# Side-chain swaps in a nanobody against a HEPN domain protein

The target, a HEPN domain-containing protein: MLIFILSSMDRSRDLLMDAEDFLGAAKDLFERGRWSKVCFNAQQAAELALKAVLQKLGMERRTHSLVDLLAELLKHMEEAGNFVDDVKILDQYYIPTRYANAFASGPAKDKYTEQQAKDAIERATKILEWARRHVL

The starting nanobody: QVQLVESGGGLVRTGGSLRLSCAASGSDVDIFMTKWYRQAPGLQREWIATILSSGNTKYASSVEGRFTGSRENEETVYLYLNNLEPEDTAVYYCEVLLYKGLTEYWGQGTQVTVSS

Predicted complex (target, then binder):
Amino acid sequence: MLIFILSSMDRSRDLLMDAEDFLGAAKDLFERGRWSKVCFNAQQAAELALKAVLQKLGMERRTHSLVDLLAELLKHMEEAGNFVDDVKILDQYYIPTRYANAFASGPAKDKYTEQQAKDAIERATKILEWARRHVL
Amino acid sequence: QVQLVESGGGLVRTGGSLRLSCAASGSDVDIFMTKWYRQAPGLQREWIATILSSGNTKYASSVEGRFTGSRENEETVYLYLNNLEPEDTAVYYCEVLLYKGLTEYWGQGTQVTVSS
Repeated sequence: MLIFILSSMDRSRDLLMDAEDFLGAAKDLFERGRWSKVCFNAQQAAELALKAVLQKLGMERRTHSLVDLLAELLKHMEEAGNFVDDVKILDQYYIPTRYANAFASGPAKDKYTEQQAKDAIERATKILEWARRHVL
Repeated sequence: QVQLVESGGGLVRTGGSLRLSCAASGSDVDIFMTKWYRQAPGLQREWIATILSSGNTKYASSVEGRFTGSRENEETVYLYLNNLEPEDTAVYYCEVLLYKGLTEYWGQGTQVTVSS
């Protein structure tokens, strides 16, 4: 029991640290005008932040779907409902090949805007700050 | 497919009461949040109540103290309308947010008519 609890806390903190790394990368890429990569890294930050909270609760999920992760968290934490719109928007930035092709021809970077990148960072930041309060 | 049905509307006299029902049917239905709205003829749709799966509720000031929402089970939410007034005449709609997929559904509405 105690060893399992301590191991679960360690894994949730590792996930949170990885989430912070991705958010930092998104902010660095924003300074360089790399909008599509900003959005992807913001999605990755949110994904790992939500997985960190699930791990704190003793749950592991391997999905990339922020909607699925948040739906699971809502069963235990009503306040996660504040992020429903955030995860629906950020989920669009996880890059399957089909999603990238939907923006017409040209490099993927040409399909994203500065405003989308800024918005993605803001949404991921809210989720990550919430996750910190529940993991740390 | 999930289908959402409101029921329980009708014609009542001033001071009367009705119980509206918002029922979802389909596989894997589990409602996290229900919002009730109403729309009187010629007016914009008005939010009136929110009911969470926890039982927590919130009401618009226009109906607070007269209307009470409650969660019956994973698939059904009620709205009790008490001390009805002619100004409460409207079509009443429910909107639900399900846990699975965080999917939103709307009902077709139920008519409430309050006579003098």

The site is helical. The nanobody's CDR3 loop lays Leu97, Tyr99 and Leu102 on a largely hydrophobic patch running from target Val67 to Lys88. Phe32 of CDR1 rests on target Leu74 and Glu78, while Leu52, Ser54 and Asn56 of CDR2 gather around that same glutamate. Numbering is sequential along each chain, not by an antibody scheme.

All structures and binding outcomes here are computed, not measured. Each step starts from the incumbent, the best design so far, and is compared with it.

## Around target Val84, Glu78 and Asp85

Step 1 tries L97F, which comes out behind in the prediction. Leu97 packs against target Val84, but phenylalanine finds no lasting contact, and the binder's Phe32 also loses touch with target Glu78. A flat ring probably fits here less well than a branched chain.

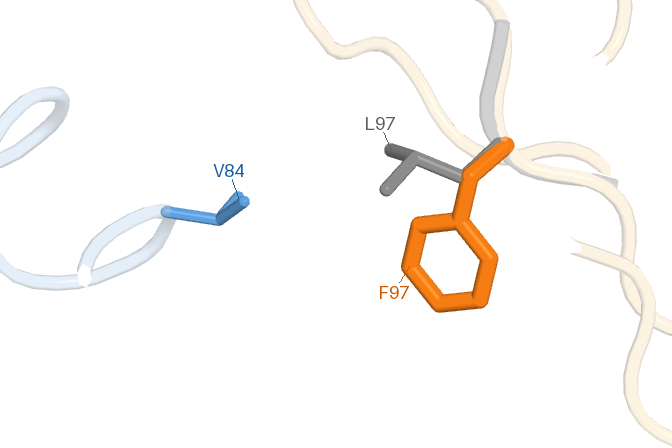
L97F beside target Val84, with the old side chain gray, the new one orange and target residues blue. Each close-up shows one of several predicted models, with close polar atoms joined by dashes; the text follows the consensus of the predictions, so the two can differ.

Step 2, F32W+L52Y+N56F, is a large predicted loss. All three original residues meet target Glu78, Asn56 through a hydrogen bond that phenylalanine cannot make. Bulky rings may crowd the glutamate, but the model cannot place this variant reliably, and no single swap can be blamed.

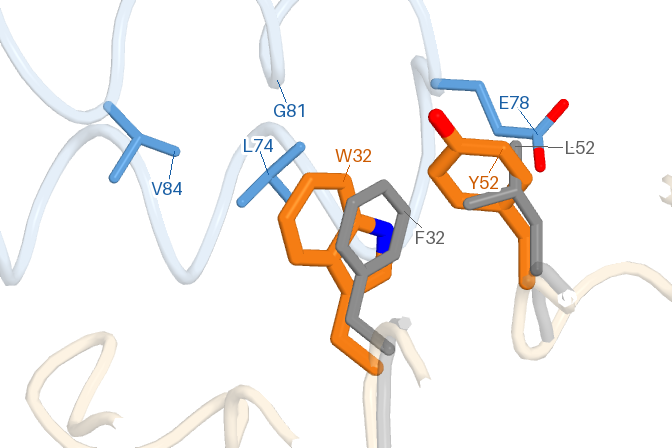
F32W and L52Y with target Leu74, Glu78, Gly81 and Val84.

With E104R, in step 3, the nanobody is more likely to bind, by the model. Glu104 only grazes target Lys88, whereas arginine forms a salt bridge with target Asp85. Trading an acid for a base near that aspartate seems to outweigh the like charge of nearby Lys88. This variant becomes the incumbent.

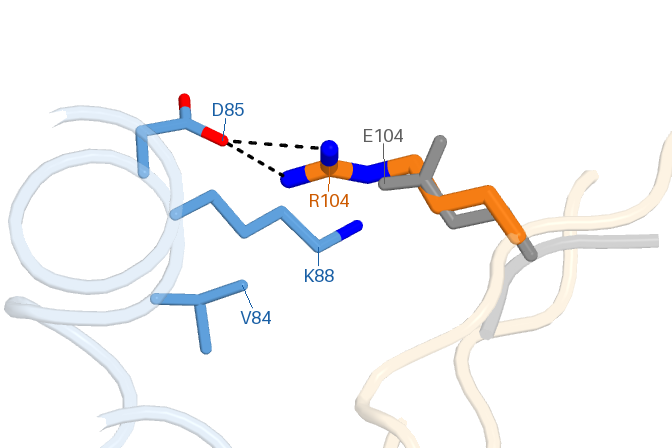
E104R with target Val84, Asp85 and Lys88.

## The hydrophobic patch and its borders

Step 4 makes L97I+L102S and falls far behind in the prediction. Leu102 covers target Val67, Leu70, Ala71 and Val84, and its backbone hydrogen-bonds to Lys88. Small, polar serine would presumably leave that surface bare, though isoleucine could also disturb the packing of position 97 on Val84. No trustworthy arrangement emerges to tell these apart.

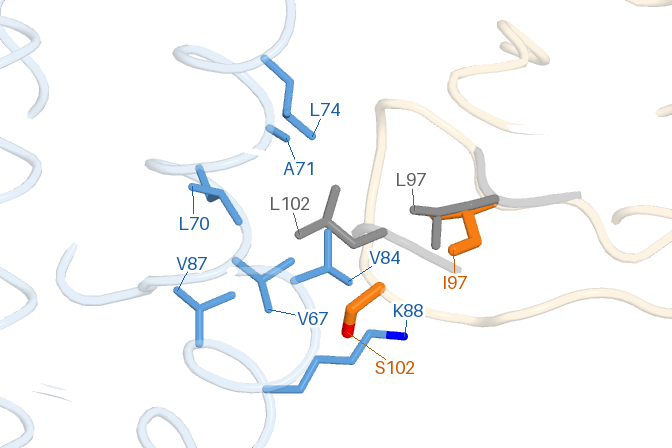
L102S and L97I, laid onto the earlier design's pose, with target Val67, Leu70, Ala71, Val84 and Lys88.

F32Y, step 5, gives a predicted loss. Phe32 now lies against target Leu74, Glu78 and Gly81. Tyrosine keeps Leu74 and hydrogen-bonds to the Glu78 backbone, but gives up the remaining packing. In this setting, the new bond apparently does not repay that cost.

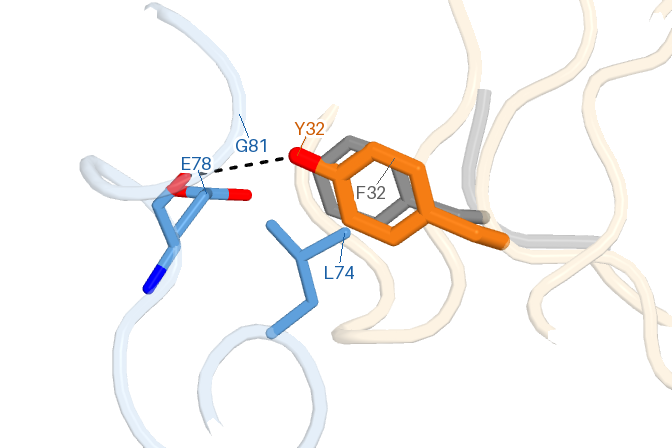
F32Y with target Leu74, Glu78 and Gly81.

Step 6 combines F32N+L102F+R104S, leaving the nanobody much less likely to bind, by the model. The swaps remove the ring on target Leu74, enlarge the residue on the hydrophobic patch and delete the arginine paired with target Asp85. The complex is too uncertain to show which matters most.

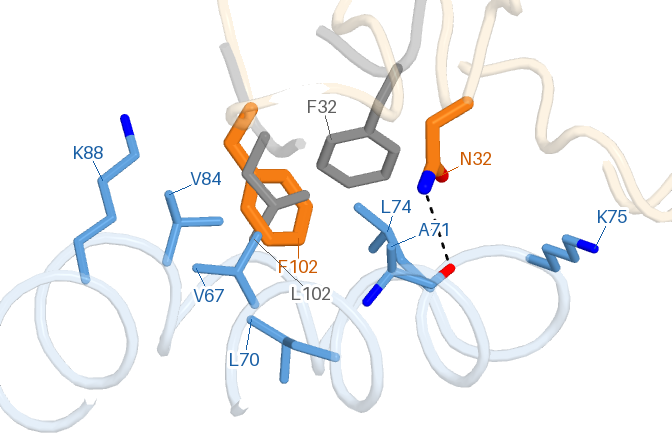
L102F and F32N with target Val67, Leu70, Ala71, Leu74 and Val84.

In step 7, L97P brings a large predicted loss. The leucine that reaches target Val84 is gone, and the binder's placement becomes unreliable. Proline restricts the backbone and lacks an amide hydrogen, so it may also distort the base of CDR3.

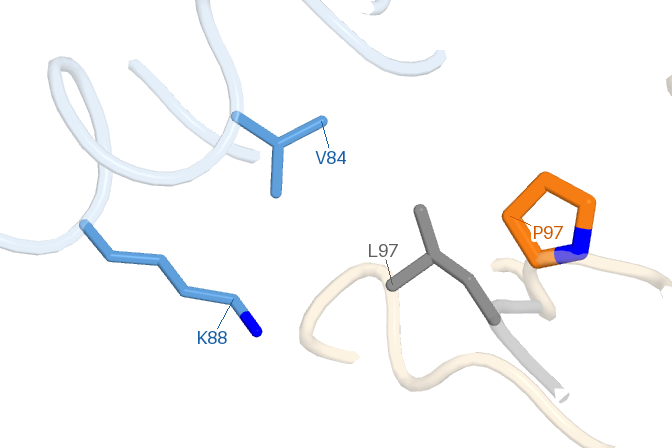
L97P with target Val84 and Lys88.

Step 8, T103R+R104S, comes out about level in the prediction, and the incumbent stays. Thr103 brushes target Lys88 and Arg104 pairs with target Asp85, yet neither replacement holds a contact. The salt bridge thus appears dispensable here. Perhaps keeping a positive charge nearby compensates, or part of step 3's gain comes simply from removing the glutamate.

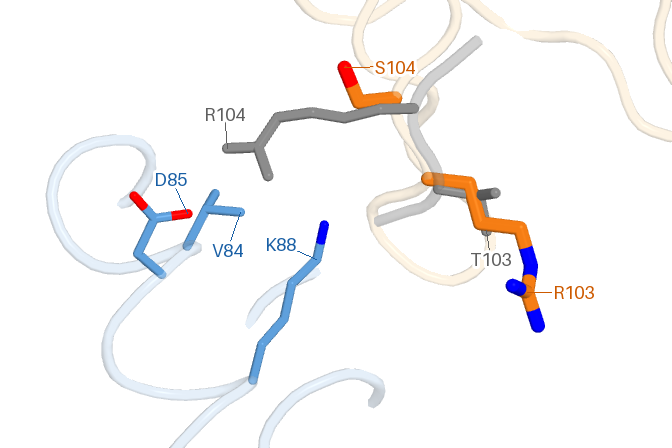
R104S and T103R with target Val84, Asp85 and Lys88.

F32V+L102F, step 9, ends far behind in the prediction. Phe102 still covers the patch, but Val32 keeps only target Leu74, and the nanobody shifts. Its Lys35 gains a salt bridge to target Glu78, Thr50 packs on that glutamate and Leu52 reaches target Lys75. Meanwhile, Ser54 and Asn56 lose their hydrogen bonds to Glu78, and Leu97 leaves target Val84. The new contacts seem a poor exchange for the old.

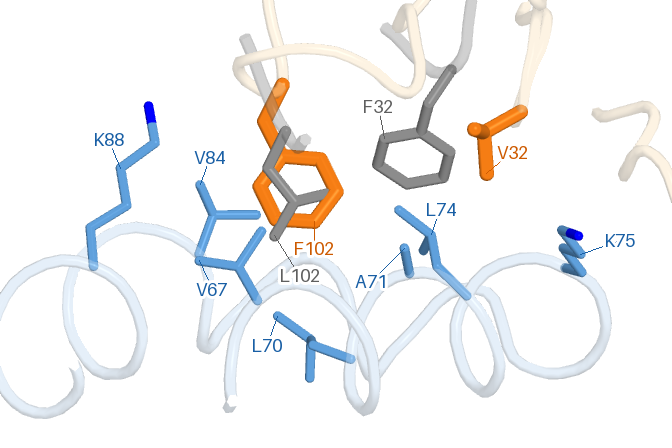
L102F and F32V with target Val67, Leu70, Ala71, Leu74 and Val84.

## Along target Leu74, Lys75 and Glu78

Step 10 introduces L52F+L98V, a predicted gain. Phe52 packs on target Glu78 as leucine does, while position 98 has no persistent target contact either way. The ring may cover the glutamate better, or valine may help shape the loop; the contacts do not decide. Both swaps join the incumbent.

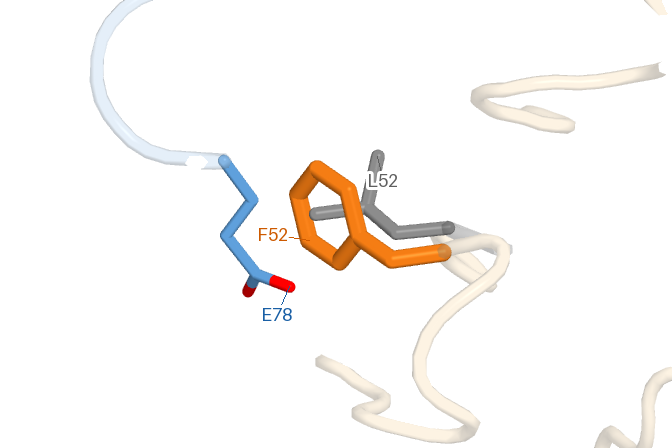
L52F with target Glu78.

After Y99R, in step 11, the design is less likely to bind, by the model. Both side chains lie on target Leu74 and Lys75, so the contacts alone do not explain the drop. A flexible, positive arginine plausibly suits a leucine and a lysine less well than an aromatic ring does.

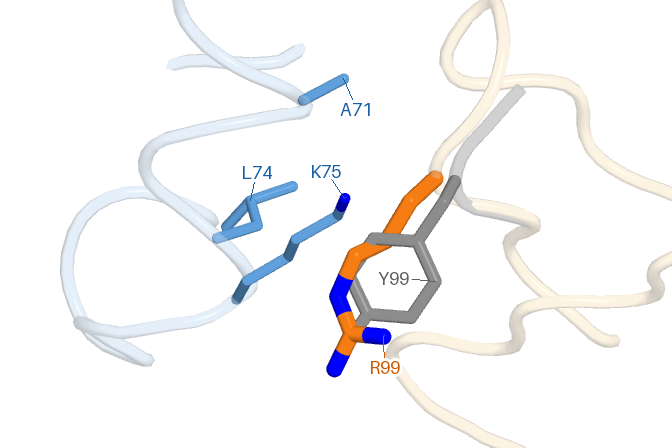
Y99R with target Ala71, Leu74 and Lys75.

Step 12, F32Y+M33S+T103R, comes out ahead in the prediction. In the incumbent, Phe32 touches target Leu74 and Glu78. Tyr32 keeps both, adds Gly81 and hydrogen-bonds to the Glu78 backbone. Position 33 still makes no steady contact, and position 103 still just skims target Lys88. Unlike in step 5, tyrosine gains its bond without sacrificing packing, which suggests that its value depends on its neighbours. No swap is isolated, and all three are carried forward.

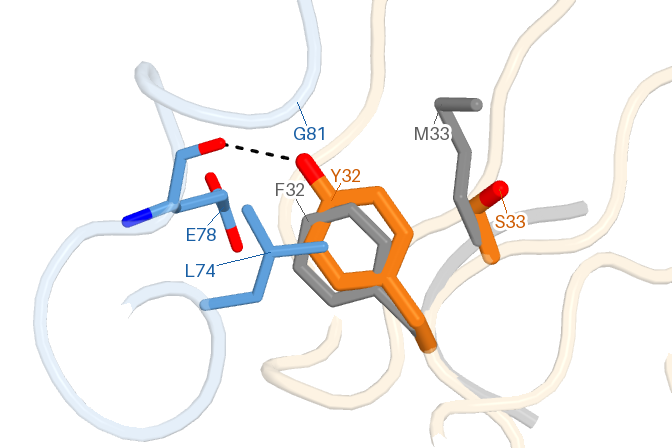
F32Y and M33S with target Leu74, Glu78 and Gly81.

For F52G, step 13, the predicted loss is large. Phe52 presses against target Glu78, which glycine hardly reaches. Removing the side chain probably leaves a gap and may loosen CDR2.

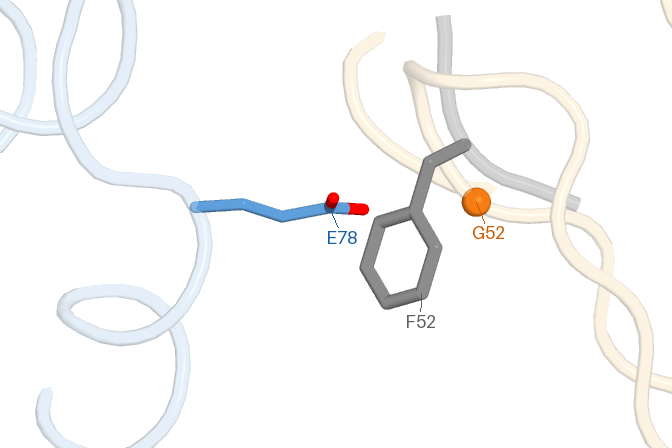
F52G with target Glu78.

## CDR3 near target Asp85 and Asp68

Step 14's R104Y falls behind in the prediction. Tyrosine trades the salt bridge with target Asp85 for packing on Val84. Given serine's neutral showing in step 8, the cost may reflect an ill-suited ring or the reduced positive charge as much as the missing bridge.

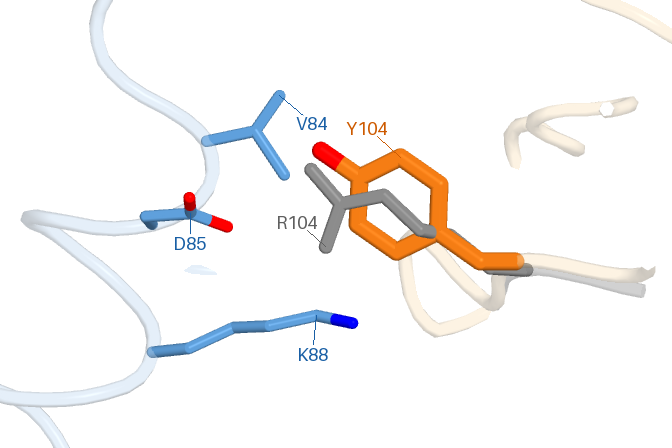
R104Y with target Val84, Asp85 and Lys88.

Step 15, Y99F+G101D, makes binding much less likely, by the model. Phe99 retains the packing on target Leu74 and Lys75. Gly101 only grazes target Val67 and Lys88, but aspartate puts a negative charge close to target Asp68. The nanobody shifts, and its Tyr32 stops packing on target Glu78. Repulsion is a plausible cause, though neither swap is tested alone.

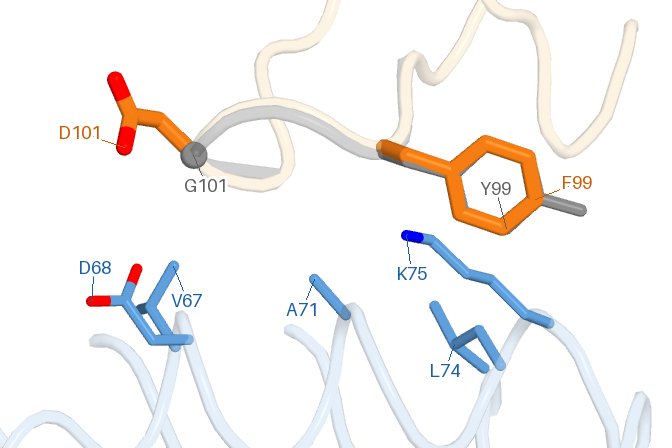
Y99F and G101D with target Val67, Asp68, Leu74 and Lys75.

## What this target wants from a binder

The best design is that of step 12, carrying F32Y+M33S+L52F+L98V+T103R+E104R. It comes out far ahead of the start in the prediction, with a confidently modelled interface.

Its sequence: QVQLVESGGGLVRTGGSLRLSCAASGSDVDIYSTKWYRQAPGLQREWIATIFSSGNTKYASSVEGRFTGSRENEETVYLYLNNLEPEDTAVYYCEVLVYKGLRRYWGQGTQVTVSS

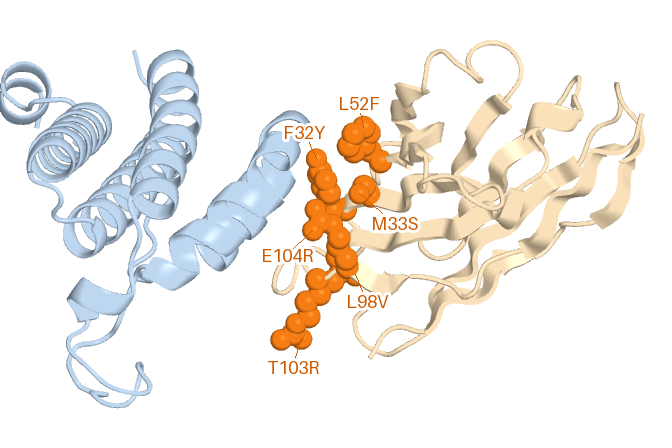
The whole final complex, with the target pale blue, the binder pale orange and side chains that differ from the start as orange spheres.

On the hydrophobic patch, the predictions favor leucines at binder positions 97 and 102, with Tyr99 across target Leu74 and Lys75. Around target Glu78, they favor a ring at 32 (tyrosine where it keeps its packing), a substantial hydrophobic side chain at 52, and hydrogen bonds from Ser54 and Asn56. Near target Asp85, they prefer arginine at 104 to glutamate or tyrosine, although its salt bridge is not always needed.

They argue against phenylalanine or proline at 97, arginine at 99 and glycine at 52. With less certainty, since these swaps come only in combinations, they also discourage shrinking 32, replacing Leu102, crowding target Glu78 with several bulky rings, and placing an acid at 101 beside target Asp68.